# Redesigning a nanobody against a DUF6894 protein

The target is a DUF6894 domain-containing protein from Rhizobium rosettiformans.

Target sequence: MFYFDIRTEVCTIPDVEGIFMPTADHAIREAQLAARDMVIEAIMRETAIDGTTIEVRDEAGNIVEAVPLTSVIKFGHPHSASGT

Starting nanobody, numbered sequentially: QVQLQESGGGLVQPGGSLRLSCAASGSVAFLIRRGWYRQAPGKQREQVATISVFHKITYADSVKGRFTISRDNAKNTVYLQMNSLKPEDTAVYYCNAYYITGSGPEDDSWGQGTQVTVSS

Backbone model:
């Protein structure tokens, strides 16, 4: 059983019901798919994606993975020349 | 606020099919769970089907195997495919969305409803 909390800049929306998944890898993949879906919706609604993160938690309360919504966006070129 | 617009209701014979659509619009929201509820005259509103952003799907026992919920995130739309319709499925069907507005707490919105009537 895994729990998919949504953390924003000011609060966390806890997943109180959870979803059964066979492994942590399945849960992480689902969080990544959900993040992608949320990004698609935000783009279509012209809304901001600032700071929102999906936190995958196990039954013991351990955070197995954190998936920022922005982490699922691929920009297609190196971002970095000015930063290094 | 999220605004919801249902479509696809109507009159159909027993054994027929309908597909309901619910388009979501509005600013600054992440849609966490969407669903369909129905209310027949003289009865309480009941949950029919829900789908979460994490693909958790639930159905009422009375519709399992006949109804299918799905979503198209590019269109911000959820669907309810209703097959093998029975007179007891006659009701007003309401779309619901649970969402976060910006960084605020969760809230929900309801559509105005679409009538589904199953009769000969």
């Amino acid at each position: 059983m895994f729990y998919f909390d949504i953390r924003t800049e000011v609060c966390t929306i806890p997943d109180v019901e959870g979803i059964f998944m066979p492994t942590a890898d399945h849960a992480i993949r689902e969080a990544q798919l959900a993040a992608r879906d949320m990004v698609i919706e935000a783009i279509m609604r012209e809304t901001a994606i600032d700071g929102t993160t999906i936190e995958v938690r196990d039954e013991a309360g351990n955070i197995v993975e954190a998936v920022p919504l922005t982490s699922v966006i691929k920009f297609g070129h190196p971002h970095s020349a000015s930063g290094t | 606020q999220v605004q919801l617009q249902e479509s696809g209701g109507g009159l159909v014979q027993p054994g027929g099919s309908l597909r309901l659509s619910c388009a979501a619009s509005g600013s600054v929201a992440f849609l966490i769970r969407r669903g369909w509820y129905r209310q027949a005259p003289g009865k309480q509103r009941e949950q029919v089907a829900t789908i979460s952003v994490f693909h958790k799907i639930t159905y009422a026992d009375s519709v399992k195997g006949r109804f299918t919920i799905s979503r198209d995130n590019a269109k911000n739309t959820v669907y309810l495919q209703m097959n093998s319709l029975k007179p007891e499925d006659t009701a007003v069907y309401y779309c619901n969305a649970y969402y976060i507005t910006g960084s605020g707490p969760e809230d929900d919105s309801w559509g105005q409803g679409t009538q589904v009537t199953v009769s000969s």

Every structure and binding effect here is predicted by computer, not measured.

## Glu106→Asp

The binder's Glu106, in CDR3, rests against target Ile13. Would you expect Glu106→Asp to loosen its hold?

No, the predicted hold is about the same, and the starting sequence remains our working design. Aspartate still reaches Ile13, so glutamate's extra carbon seems unnecessary.

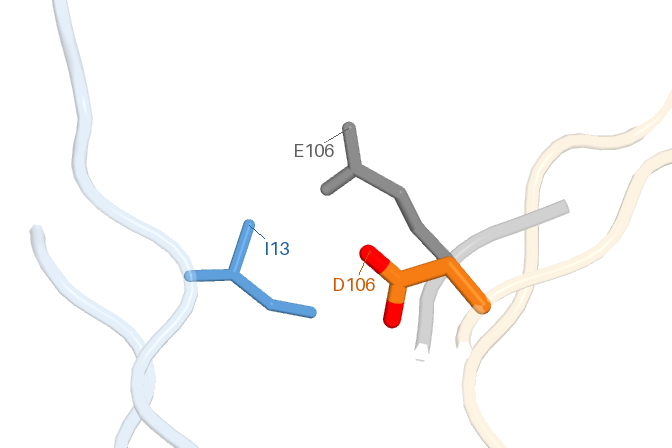
Glu106→Asp beside target Ile13, with the old side chain gray, the new one orange and target residues blue. Throughout, dashed lines are the polar contacts of just the one model drawn; the text goes by what most predictions agree on, which may be fewer bonds.

## Val28→Phe

Val28, in CDR1, only grazes target Arg45 and Thr47. Does Val28→Phe retain, exceed or fall short of the working design's binding?

It exceeds it in the prediction, and we keep it. Phe28 lies against Arg45 and hydrogen-bonds to it through the backbone, though binder Val53 loses contact with target Ala34. A broad ring probably suits arginine's long, flat-ended side chain.

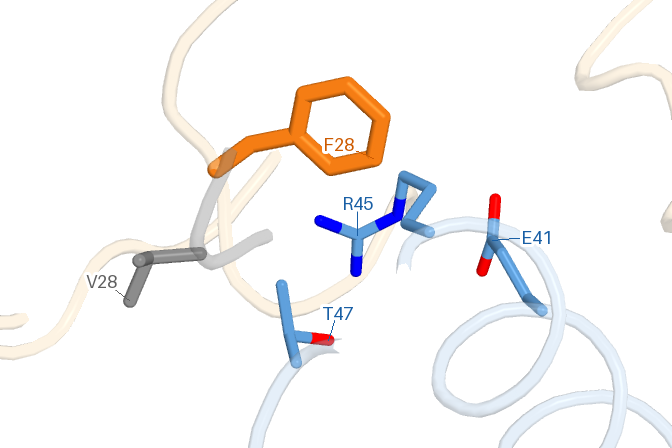
Val28→Phe with target Glu41, Arg45 and Thr47.

## Phe28→Arg and Ala29→Ser

Phe28 leans on target Arg45, which binder Ala29 just brushes. How would Phe28→Arg with Ala29→Ser change the interaction?

The pair is predicted to weaken it. Ser29 hydrogen-bonds to Arg45, but Arg28 gives up that partner and merely skims target Thr47. Repulsion between the arginines is plausible, although we cannot separate the replacements.

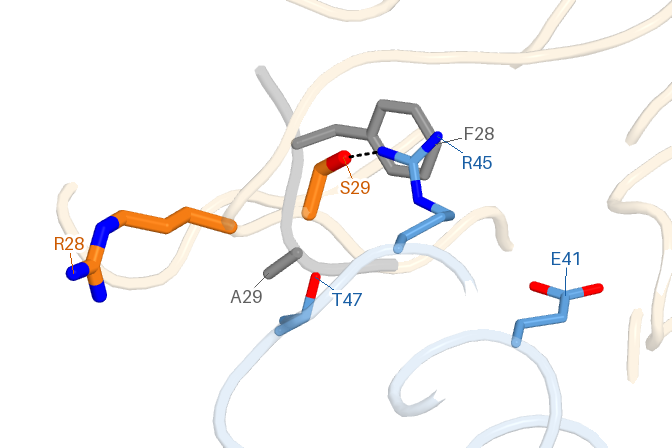
Phe28→Arg and Ala29→Ser with target Glu41, Arg45 and Thr47.

## Phe30→Met

Phe30, also in CDR1, nestles against target Met38, Thr52 and Leu69. Is Phe30→Met worse at binding than the working design?

Yes, its predicted binding is worse. Methionine keeps Met38 and finds target Ile6, but leaves Thr52 and Leu69. A flexible chain may fill this spot less well than a ring.

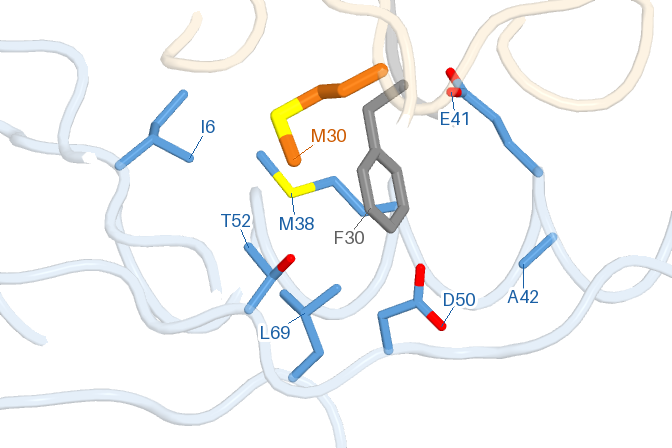
Phe30→Met with target Ile6, Met38, Thr52 and Leu69.

## Phe30→His

We return to Phe30 and its contacts with target Met38, Thr52 and Leu69. Would Phe30→His bind more weakly or more strongly?

More strongly, the model predicts, so His30 joins the working design. It touches and hydrogen-bonds to target Asp50 and Thr52. This loop apparently rewards a ring with polar nitrogens, which phenylalanine and methionine both lack.

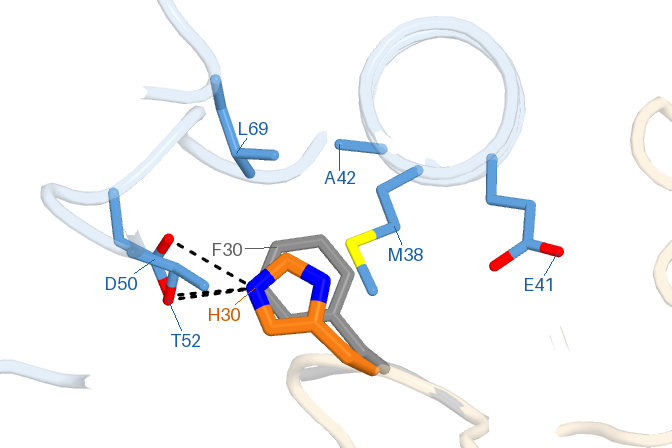
Phe30→His with target Met38, Asp50, Thr52 and Leu69.

## Phe28→Trp

Phe28 still lies against target Arg45. Would you expect Phe28→Trp to loosen the binder's hold?

No, the computed hold hardly changes, and we stay with phenylalanine. Tryptophan contacts Arg45 and hydrogen-bonds to target Glu41, while binder Asn73 stops resting on target Asp37. Gains and losses may cancel.

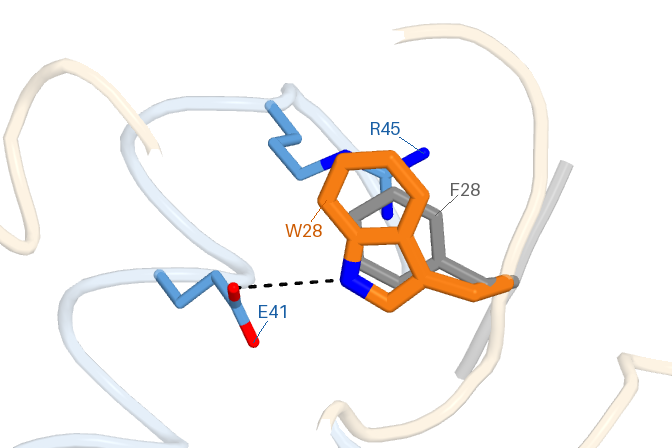
Phe28→Trp with target Glu41 and Arg45.

## His55→Gly

His55, in CDR2, touches and hydrogen-bonds to Glu30 on a target helix. Does His55→Gly retain, exceed or fall short of the working design's binding?

Its predicted binding falls short. Glycine makes no lasting target contact, and new contacts in CDR1 apparently cannot make up for the lost bond.

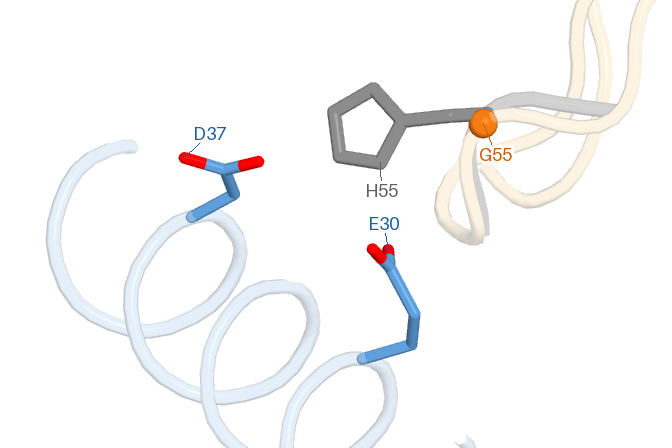
His55→Gly with target Glu30 and Asp37.

## Phe28→Pro

Phe28 engages target Arg45 with both ring and backbone. How would Phe28→Pro change the interaction?

It would weaken it, by prediction. Proline sits against target Thr47 instead, although binder Asn76 gains a hydrogen bond to Arg45. Losing the aromatic face and constraining the backbone could both contribute.

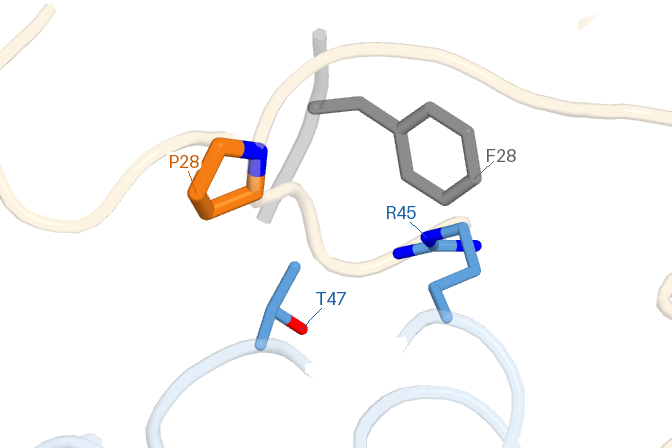
Phe28→Pro with target Arg45 and Thr47.

## Pro105→Trp

Pro105, in CDR3, has no consistent contact with the target. Is Pro105→Trp worse at binding than the working design?

No, it is predicted to be better, and we carry it forward. Trp105 meets target Val10. Binder Tyr98 now touches target Ile13, binder His30 reaches target Met38, and binder Gly104 forms a backbone hydrogen bond to target Thr8. The large ring probably covers hydrophobic surface and helps seat the loop.

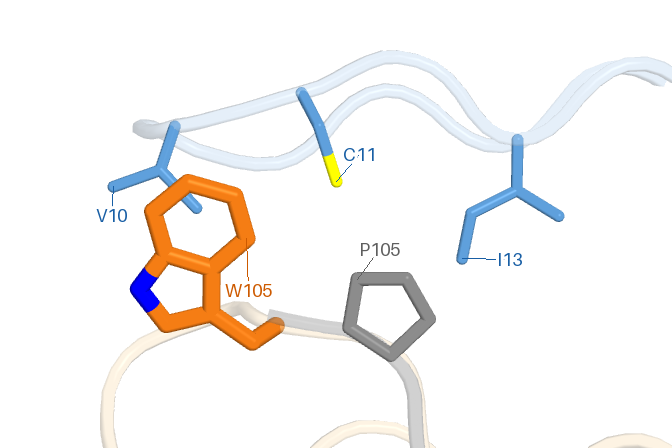
Pro105→Trp with target Val10, Cys11 and Ile13.

## Phe28→Tyr and Glu106→Pro

Phe28 rests on target Arg45, and binder Glu106 on target Ile13. Would a design with Phe28→Tyr and Glu106→Pro bind more weakly or more strongly?

More strongly, according to the prediction, and both enter the working design. Tyr28 keeps the earlier contacts and adds hydrogen bonds to target Glu41 and Arg45, while Pro106 still touches Ile13. The new hydroxyl is an appealing explanation, but neither replacement is tested alone.

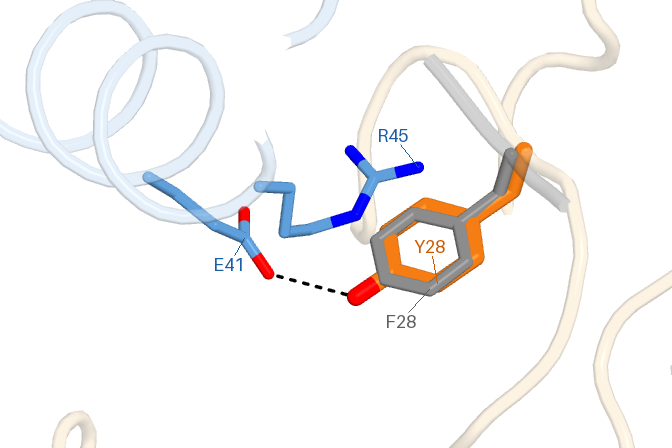
Phe28→Tyr with target Glu41 and Arg45.

## Pro106→His

Pro106 now sits against target Ile13. Would you expect Pro106→His to loosen the hold?

Yes, the predicted hold loosens greatly. The binder can no longer be placed reliably on the target, so there are no trustworthy contacts to explain why.

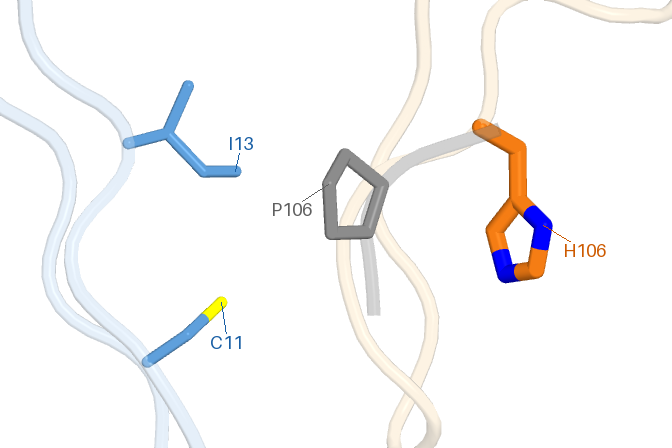
Pro106→His, laid onto the earlier design's pose, with target Cys11 and Ile13.

## Pro106→Ala

Consider Pro106 against target Ile13 again. Does Pro106→Ala retain, exceed or fall short of the working design's binding?

It roughly retains the modelled binding, and proline stays. Alanine also touches Ile13, suggesting that a small side chain suffices without proline's rigidity.

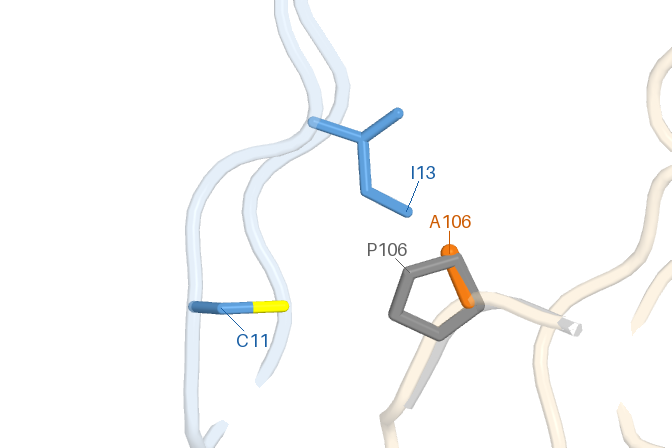
Pro106→Ala with target Cys11 and Ile13.

## Pro106→Ile

Pro106's partner, target Ile13, is hydrophobic. How would Pro106→Ile change the interaction?

It is predicted to weaken it. Ile106 reaches Ile13, but binder Tyr98 loses its own contact there. Since the longer glutamate fitted earlier, the trouble may be branching close to the backbone.

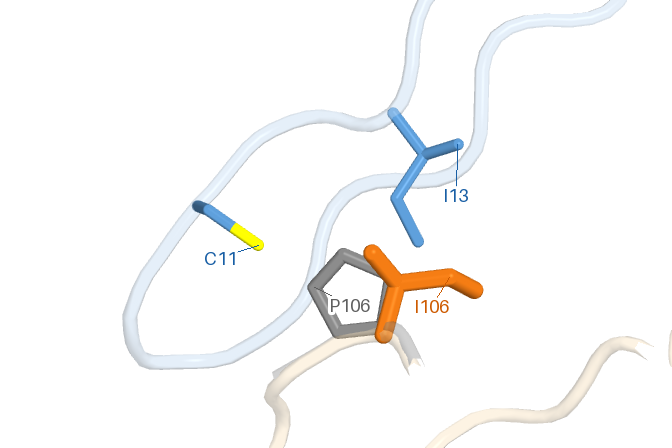
Pro106→Ile with target Cys11 and Ile13.

## Tyr28→Gly and Phe54→Gln

Tyr28 hydrogen-bonds to target Glu41 and Arg45, while Phe54 in CDR2 sits among target Phe4, Ile6, Ala34 and Ile54. Is a design with Tyr28→Gly and Phe54→Gln worse at binding?

Yes, far worse in the prediction. Gly28 offers only a backbone hydrogen bond to target Thr47. Gln54 bonds to the backbone of Phe4 and touches it and target Ile19, leaving the rest of the hydrophobic patch. Losing either ring could be costly, and we cannot apportion the effect.

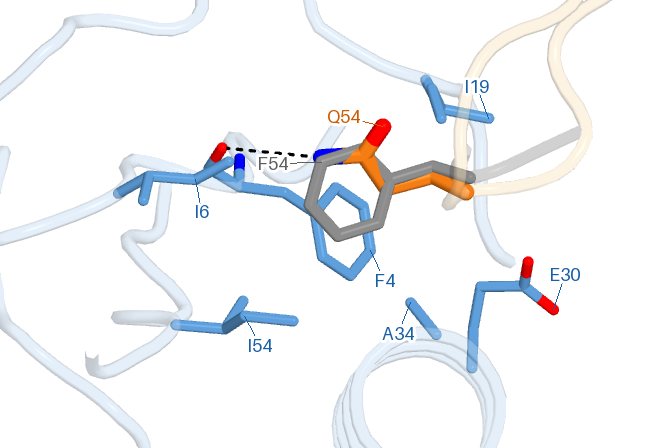
Phe54→Gln with target Phe4, Ile6, Ile19, Ala34 and Ile54.

## Ser103→Val

Ser103, in CDR3, scarcely reaches target Glu9 and Val10. Would Ser103→Val bind more weakly or more strongly?

Probably neither: the predictions are roughly equal, and serine stays. Valine only brushes Val10, so this side chain seems too peripheral to matter much.

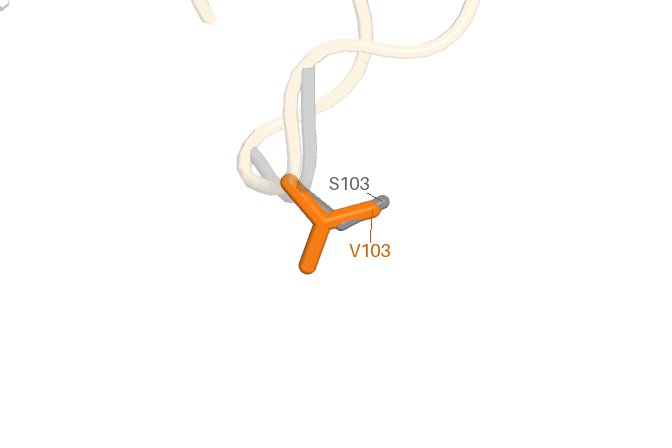
Ser103→Val, with no target residue close enough to draw.

## Ala29→Pro and Gly104→Ala

Binder Ala29 and Gly104 make backbone hydrogen bonds to target Arg45 and Thr8, respectively. Would you expect Ala29→Pro with Gly104→Ala to loosen the hold?

Yes, the computed hold loosens. Both bonds survive and Ala104 adds contact with target Glu9 and Val10, while binder His30 trades target Thr52 for Leu69. These contacts do not clearly explain the loss, and either replacement might strain its loop.

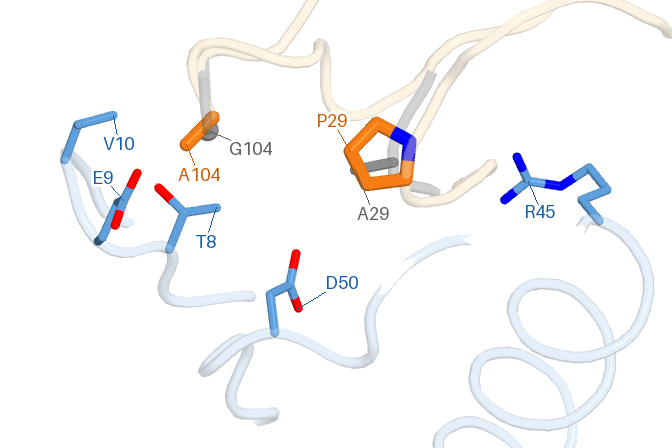
Ala29→Pro and Gly104→Ala with target Thr8, Glu9, Val10 and Arg45.

## What this target wants from a binder

The best design combines Val28→Tyr, Phe30→His, Pro105→Trp and Glu106→Pro, and is predicted to bind far better than the start.

Its sequence: QVQLQESGGGLVQPGGSLRLSCAASGSYAHLIRRGWYRQAPGKQREQVATISVFHKITYADSVKGRFTISRDNAKNTVYLQMNSLKPEDTAVYYCNAYYITGSGWPDDSWGQGTQVTVSS

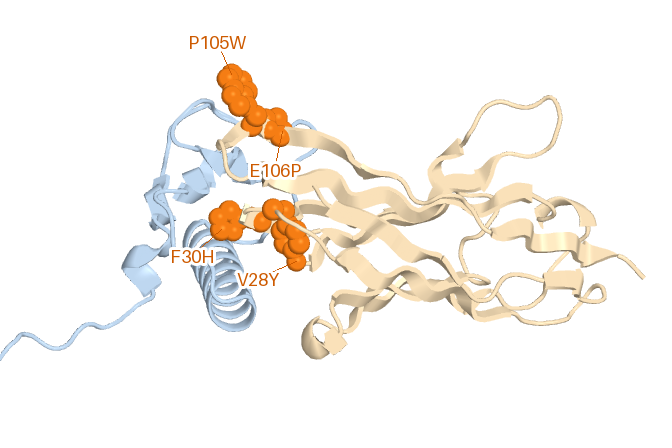
The final complex, with the target pale blue, the binder pale orange and side chains that differ from the start as orange spheres.

In CDR1, the predictions favor an aromatic ring at position 28 against target Arg45, with tyrosine also reaching Glu41, and histidine at 30 beside target Asp50 and Thr52.

In CDR2, they favor keeping Phe54 in the hydrophobic patch and His55 bonded to target Glu30. Binder Lys56 forms a salt bridge with target Glu17, though no replacement tests its value.

In CDR3, they favor tryptophan at 105 against target Val10 and Cys11, and a compact proline or alanine at 106, which shares target Ile13 with binder Tyr98 and Ile100.

They disfavor proline at 28, methionine at 30, glycine at 55, and isoleucine or especially histidine at 106. Arg28 with Ser29, Gly28 with Gln54, and Pro29 with Ala104 are also disfavored, but we know them only as pairs.